# Nanobody variants against a DUF1508 domain-containing protein

A tyrosine on the target's N-terminal strand marked the modelled site, offering both an aromatic ring and a backbone edge available for hydrogen bonding. Beside it lay a helix of mixed polar and nonpolar character, followed by a loop bearing an aspartate. The target was a DUF1508 domain-containing protein from Flavobacteriaceae, and the sequence used may be a single domain of it.

Target sequence: MIKYFTDKSGNHAFKLESTNGNTLLESIPYTNKNDLEQVAATLNILVTKPLLFERKTNYKGEFLFMLKDDQGKVVGNSILYTSEAGMENGIKNLRNIVAPNTTSKP

Starting nanobody: EVQLLESGGGEVQPGGSLRLSCAASGFTFSKAFMSWYRQAPGKQREWVSTILIKGKTYYAESVKGRFTISRDNAKNTLYLQMSSLRAEDTAVYYCAKFVVIFSDGEITRITYWGQGTLVTVKP

Predicted starting complex, target first:
């Protein structure tokens, strides 16, 4: 599910959560709520495009992924994973939450 | 009440062009996200294109470079300009409106569908 929140600076953001309530991805902050609305409206499209997921490791060797829009701008960052397999499962879970296995969903 | 009425479908030769229109009423058109979908016989409905409130567009890979989505907010009309049509483009084309709702710390989507217009690309 997609959770909306505002930070202490008044920026707008969303989280993608599993059915168990675990965060999978948190968006970058948006100063304009309309910009967040348009990103949220495109999530089901973006997650279907494998090239928009960028896989990374941090300096501690932990795994994460970024979701990008079609212009290469970061939309959000995943939580940290201790293994590549965990990260890949996180991507799969995120895609299932946002773009379920039906072609009729925009 | 939301109403979406597609028109402009018909028969066309391969390589031909058609322009679909979707007349919208019952909502503030300029504040709605709009999409085109299509459904070929015996297949699931598939996404074709989306246009956002500020006019940014997205296309399915199968139609990119051949189809152009546009909107005319003054006429409450959504368009799909189709060119270089192929046999695999034969389908019923549906106009869709969707809204993103922020409620109780949750983001949800609601989609409204038109009745469809048939596009047939003959061999």
């Amino acid at each position: 599910m997609i959770k909306y929140f505002t930070d202490k600076s008044g920026n707008h953001a969303f989280k993608l959560e599993s059915t168990n309530g675990n965060t999978l991805l948190e968006s970058i902050p948006y100063t304009n709520k309309n910009d967040l609305e348009q990103v949220a409206a495109t999530l089901n499209i973006l997650v279907t495009k494998p090239l928009l997921f960028e896989r990374k490791t941090n300096y501690k060797g932990e795994f994460l992924f970024m979701l990008k829009d079609d212009q290469g701008k970061v939309v959000g960052n995943s939580i940290l994973y201790t293994s590549e397999a965990g990260m890949e499962n996180g991507i799969k879970n995120l895609r299932n939450i946002v773009a379920p296995n039906t072609t009729s969903k925009p | 009440e939301v109403q979406l009425l597609e028109s402009g479908g018909g028969e066309v030769q391969p390589g031909g062009s058609l322009r679909l229109s979707c007349a919208a009423s019952g909502f503030t058109f300029s504040k709605a996200f709009m999409s085109w979908y299509r459904q070929a016989p015996g297949k699931q409905r598939e996404w074709v294109s989306t246009i956002l409130i500020k006019g940014k567009t997205y296309y399915a890979e199968s139609v990119k470079g051949r189809f152009t989505i546009s909107r005319d907010n003054a006429k409450n009309t959504l368009y799909l300009q189709m060119s270089s049509l192929r046999a695999e483009d034969t389908a019923v084309y549906y106009c869709a409106k969707f809204v993103v709702i922020f409620s109780d710390g949750e983001i949800t989507r609601i989609t409204y569908w038109g009745q469809g217009t048939l596009v047939t690309v003959k061999p």

All structures and binding outcomes here were predicted by computation, and none was measured. Numbering runs sequentially along each chain, without an antibody scheme, and residues belong to the nanobody unless assigned to the target.

In the starting model, CDR3 paired with the backbone of target I2 and Y4. CDR1 faced the helix, while CDR2 reached across it to target D70. Each design was made from the best so far, called the incumbent, and compared with it. Swaps were carried forward only when a design became the incumbent.

## CDR2 at the aspartate loop

The first design, K56→N in CDR2, was predicted to be tolerated, leaving the start as the incumbent. Lysine had formed a salt bridge with target D70 and rested against target Q71, whereas the shorter, neutral asparagine only grazed that glutamine. The bridge apparently contributed little, as is common where water competes for charged groups.

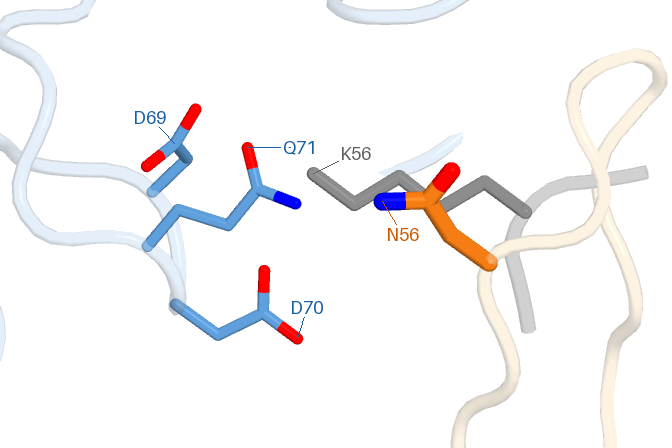
K56→N beside target D69, D70 and Q71, with the old side chain in gray, the new one in orange and target residues in blue. Throughout, dashed lines are the polar contacts of just the one model drawn; the discussion ignores those that don't recur across predictions.

Nearby, Y58→F made no appreciable difference to predicted binding and was not retained. Both rings lay against target T42, I45 and D70, which suggested that the tyrosine hydroxyl was dispensable.

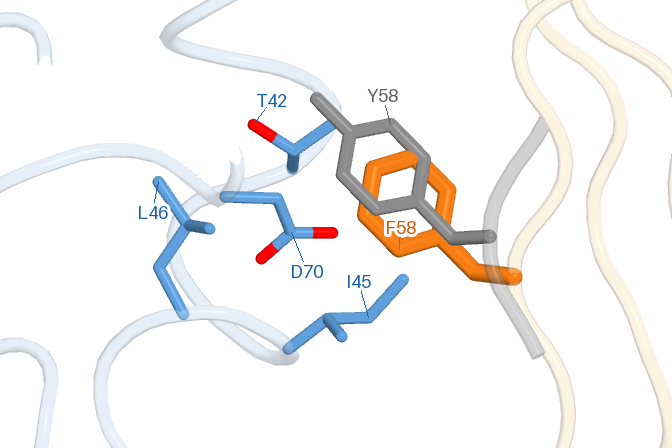
Y58→F with target T42, I45, L46 and D70.

## Around the helix and the N-terminal strand

Pairing F98→Y with G105→A, both in CDR3, gave a poorer predicted binder than the incumbent. F98 had touched target A41, and G105 had made a backbone hydrogen bond with target Y4. The variant could not be placed reliably on the target, so neither the added hydroxyl nor the added methyl could be singled out as the cause.

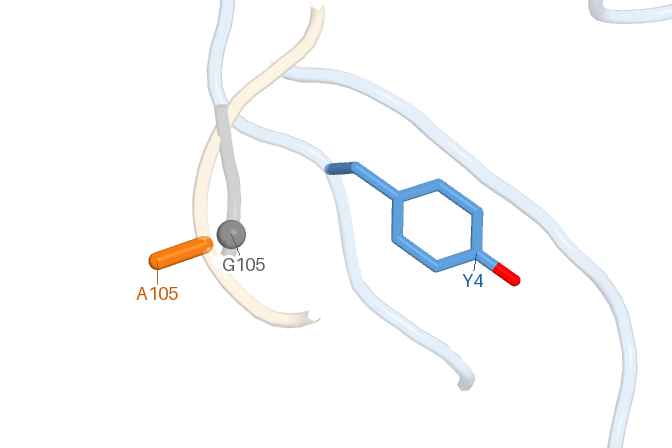
G105→A next to target Y4.

The CDR2 swap K54→R was predicted to stabilize the complex, and this design became the incumbent. Like lysine, arginine formed a salt bridge with target D35 and leaned on target Q38. Its broad guanidinium group may have met the carboxylate more favorably, but the unchanged contacts did not explain the gain.

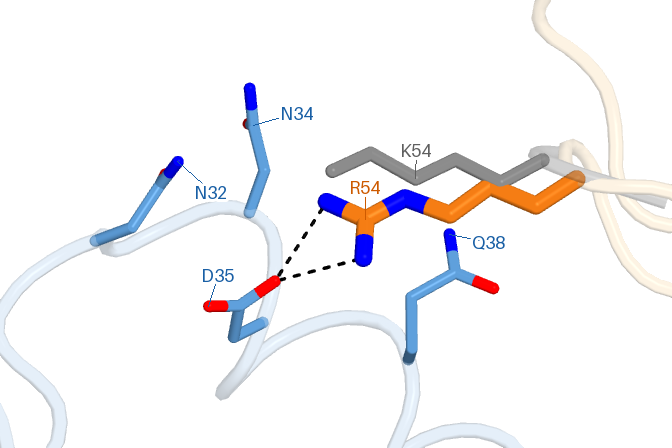
K54→R with target N32, N34, D35 and Q38.

In CDR3, R109→L was predicted to be damaging and was set aside. Arginine had donated hydrogen bonds to target N44 and the backbone of target A41, while leucine offered only a nonpolar contact with target I2. I107 also lost touch with target F14 and A40, and L52 replaced R54 against target Q38. In this setting, the new packing seemingly did not repay the losses.

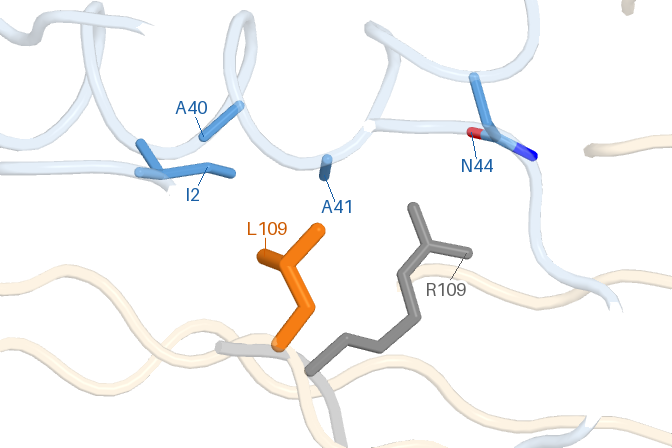
R109→L among target I2, A40, A41 and N44.

The design carrying I53→L in CDR2 was a poorer predicted binder, so isoleucine stayed. It had only brushed target E37 and Q38, and leucine kept a faint contact with the latter. Such marginal contacts did not account for the result, although altered side-chain branching might have affected the loop's shape.

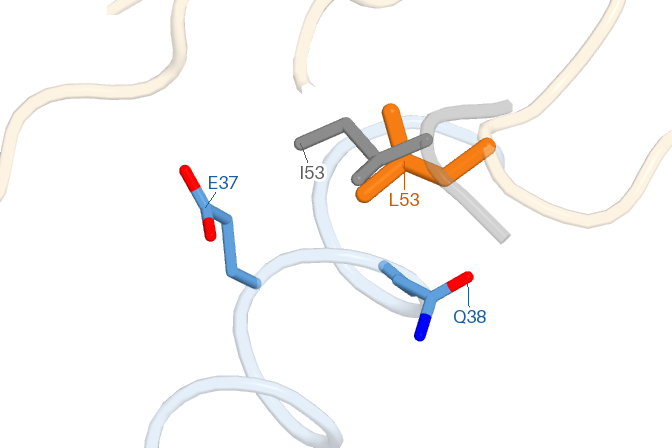
I53→L near target E37 and Q38.

F102→P, in CDR3, was predicted to destabilize the complex severely and was dropped. The phenylalanine had spanned strand and helix, lying against target Y4, K33, L36 and E37. With proline, no dependable binding arrangement emerged. Losing the large ring and constraining the loop's backbone could each have contributed.

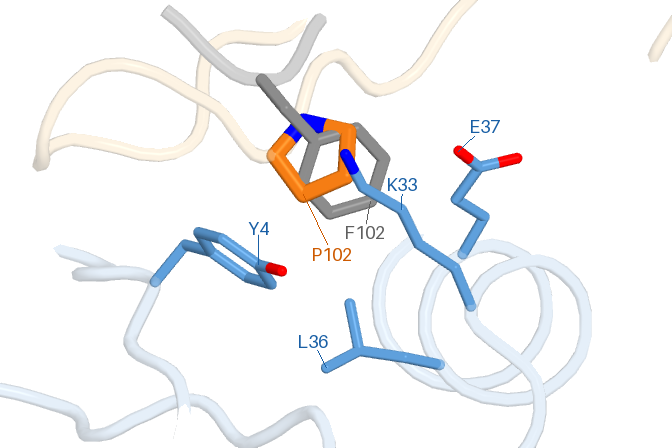
F102→P with target Y4, K33, L36 and E37.

Together, F33→Y in CDR1 and F98→L in CDR3 were predicted to be advantageous, and both entered the incumbent. Y33 preserved the ring's contacts with target E37, Q38 and A41 and added a hydrogen bond to the glutamate, while L98 still met target A41. Elsewhere, L52 took over from R54 at target Q38, R54 lost its bridge to target D35, and I107 left target F14. The new hydrogen bond was a plausible benefit, but neither swap was tested alone.

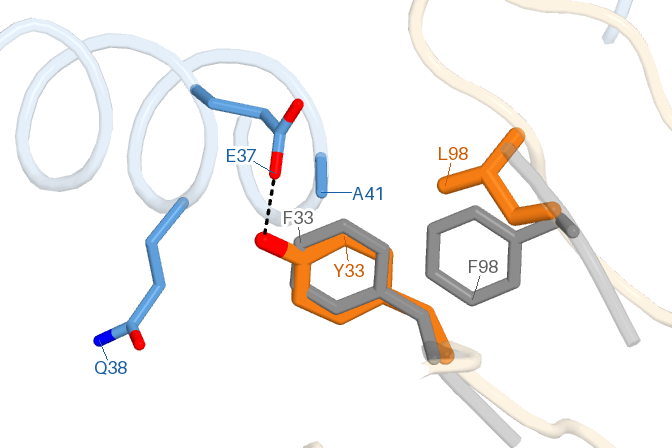
F33→Y and F98→L facing target E37, Q38 and A41.

## From the aspartate loop to the strand edge

Predicted binding was essentially unchanged by K56→R, and the incumbent stood. Arginine maintained the salt bridge with target D70. Y58 gained a hydrogen bond to that aspartate, and Y112 and W113 reached target K105 and S104 respectively, without evident benefit.

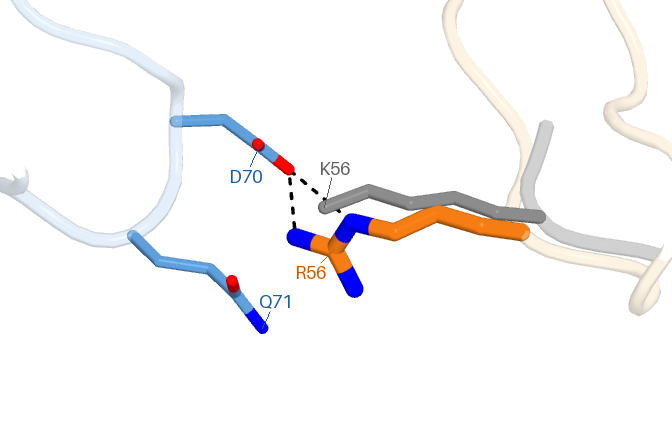
K56→R beside target D70 and Q71.

A design combining the reversal Y33→F with V100→I in CDR3 was predicted to destabilize the complex, and neither swap was kept. F33 retained the ring contacts but lost the hydrogen bond to target E37. The larger I100 touched target A40 in addition to target E37 and A41, and framework K64 came near the like charge of target K49. The result fitted a useful role for the Y33 hydroxyl, though crowding or repulsion could also have mattered.

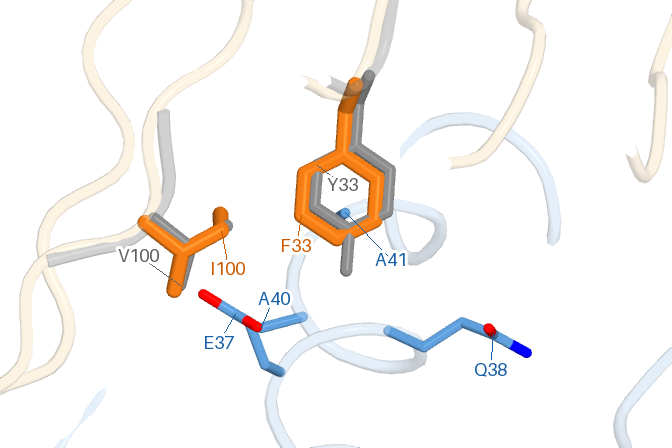
Y33→F and V100→I with target E37, Q38, A40 and A41.

Y58→K in CDR2 with I107→E in CDR3 produced a far poorer predicted binder, which was discarded. Y58 had covered target I45 and D70. I107 had nestled against target I2 and Y4, with a backbone hydrogen bond to the former. The variant's placement was too uncertain to assign contacts. Introducing charge against largely nonpolar surfaces was a likely cost, but it could not be apportioned between the swaps.

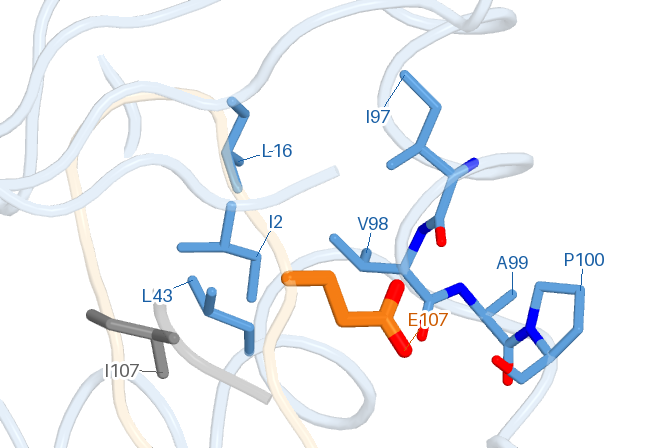
I107→E, laid onto the earlier design's pose, with target I2, L16, L43, I97, V98, A99 and P100.

On its own, G105→D in CDR3 was predicted to be advantageous and gave the new incumbent. The backbone hydrogen bond with target Y4 persisted, E1 gained a contact with target P106, and E106 lost a salt bridge with target K3. An aspartate may have suited the vicinity of that lysine, although these contacts offered no clear explanation.

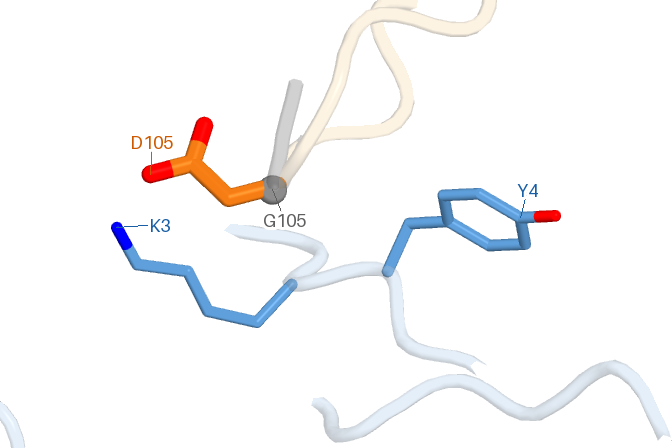
G105→D beside target K3 and Y4.

Repeated on this incumbent, K56→R was predicted to be tolerated but was not adopted. Arginine bridged to target D70 and also touched target Q71. Y58 again gained a hydrogen bond to the aspartate, while E1 left target P106. Position 56 thus appeared indifferent among the polar side chains tried.

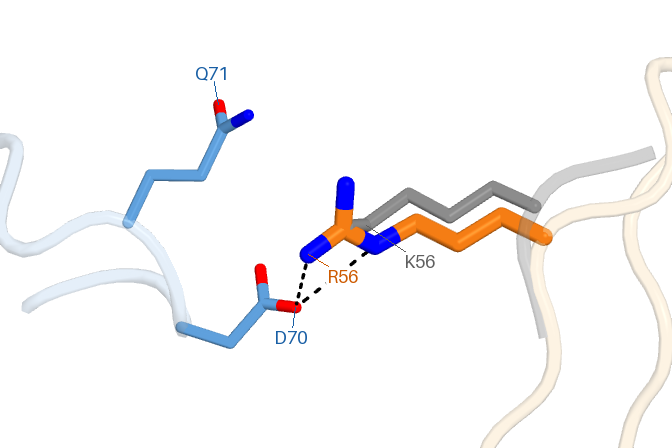
K56→R with target D70 and Q71.

## The helix face and its flanks

R109→L, now in a design containing Y33, L98 and D105, was predicted to stabilize the complex and was carried forward. Here arginine had lain against target I2 and N44, hydrogen bonding to the latter and to the backbones of target A40 and V98. Leucine gave up those bonds but contacted both target I2 and A40, and W113 gained a hydrogen bond to the backbone of target N101.

When the same swap was predicted to be damaging earlier, leucine had reached only target I2, and I107 had lost contacts. The intervening swaps may have seated CDR3 so that a nonpolar side chain fitted better. A swap's value evidently depended on the surrounding sequence.

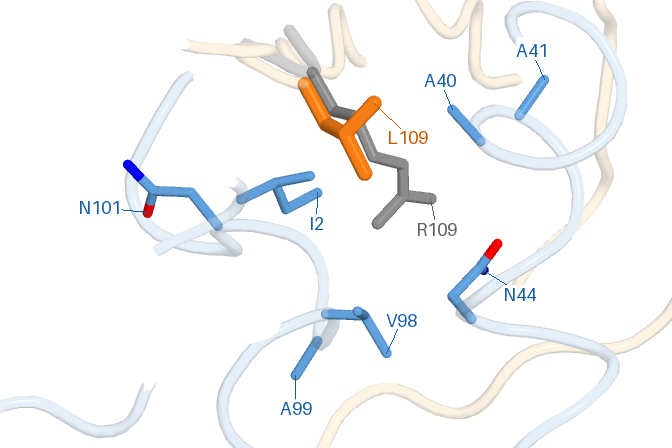
R109→L among target I2, A40, A41, N44, V98, A99 and N101.

The CDR2 swap T50→W was predicted to be severely damaging, and threonine remained. Tryptophan kept the contact with target I45 and extended to target A41. However, Y33 lost both its hydrogen bond and its packing with target E37, and Y58 parted from target T42. The bulky indole probably wedged its neighbors away from the helix.

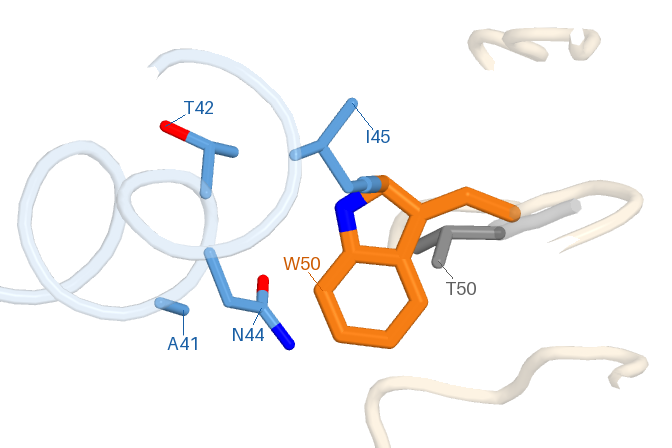
T50→W against target A41, T42, N44 and I45.

With Y33→K in CDR1, the design was a much poorer predicted binder than the incumbent. Lysine still touched target A41 and formed hydrogen bonds to its backbone and to target N44. Despite its complementary charge, it abandoned target E37, and L52 lost contact with target Q38. A flexible chain with new polar bonds apparently could not replace a ring lying on the helix.

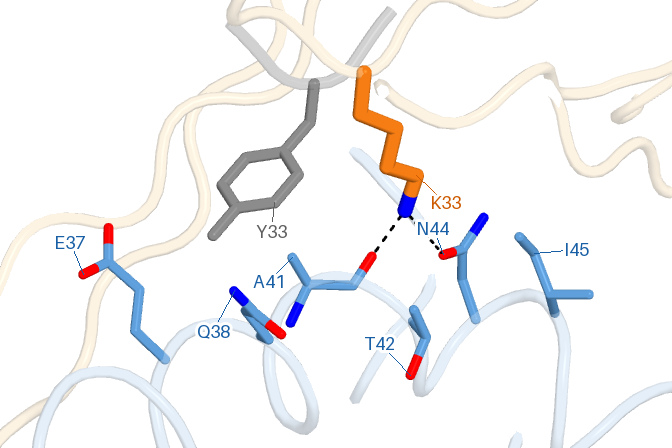
Y33→K with target E37, Q38, A41, T42, N44 and I45.

Revisiting Y58→F left predicted binding about level, and the incumbent kept its tyrosine. The ring again met target T42, I45 and D70. W113 gained packing against target N101, while D105 lost a salt bridge that it made with target K3 in the incumbent. As before, the hydroxyl seemed optional.

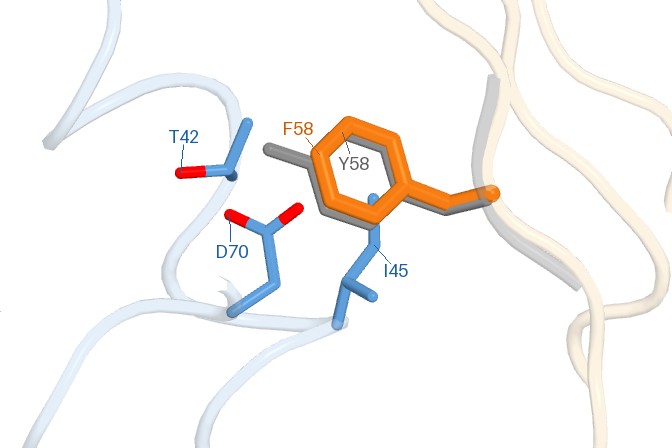
Y58→F over target T42, I45 and D70.

I107→D in CDR3 was predicted to destabilize the complex greatly and was not kept. Isoleucine had combined backbone pairing at target I2 with side-chain contacts to target I2 and Y4, whereas the aspartate design yielded no trustworthy model of the complex. A short carboxylate would sacrifice nonpolar contact and be costly to strip of water. That inference also fitted the earlier design with glutamate here.

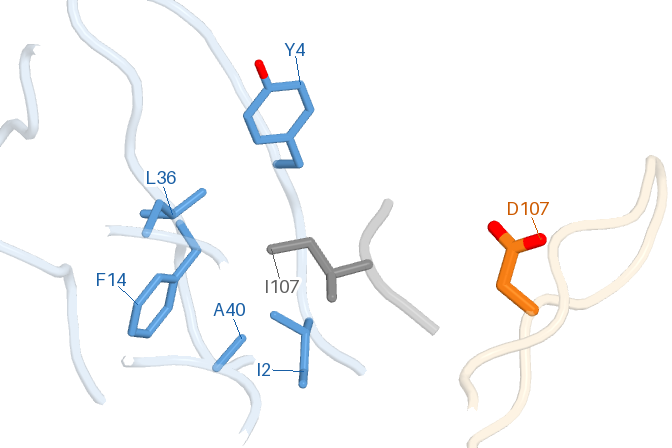
I107→D, laid onto the earlier design's pose, with target I2, Y4, F14, L36 and A40.

## The interface as a whole

The best design overall carried F33→Y, K54→R, F98→L, G105→D and R109→L. It was a far better predicted binder than the start, and its interface was modelled with confidence.

Final nanobody: EVQLLESGGGEVQPGGSLRLSCAASGFTFSKAYMSWYRQAPGKQREWVSTILIRGKTYYAESVKGRFTISRDNAKNTLYLQMSSLRAEDTAVYYCAKLVVIFSDDEITLITYWGQGTLVTVKP

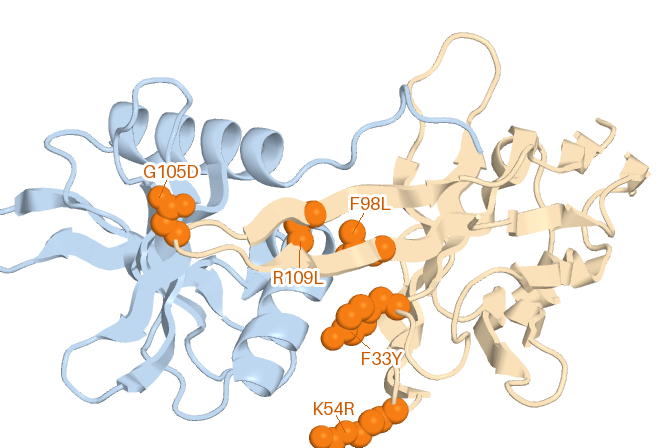
The final complex, with the target in pale blue, the nanobody in pale orange and side chains that differ from the start as orange spheres.

At the strand, the predictions favored CDR3 backbone pairing with target I2 and Y4, supported by an aromatic F102 and a nonpolar I107. Aspartate suited position 105, near target K3, while leucine was preferred at 109 only in the later background.

Along the helix, they favored a ring at 33, probably best a tyrosine able to bond with target E37, alongside L98 and V100. Around target I45, they favored a small residue at 50 and accepted either tyrosine or phenylalanine at 58. Position 56 was permissive, isoleucine was preferred to leucine at 53, and arginine was favored at 54, although its salt bridge did not persist.

The changes most strongly disfavored in the predictions were proline at 102, an acidic side chain at 107, tryptophan at 50 and lysine at 33.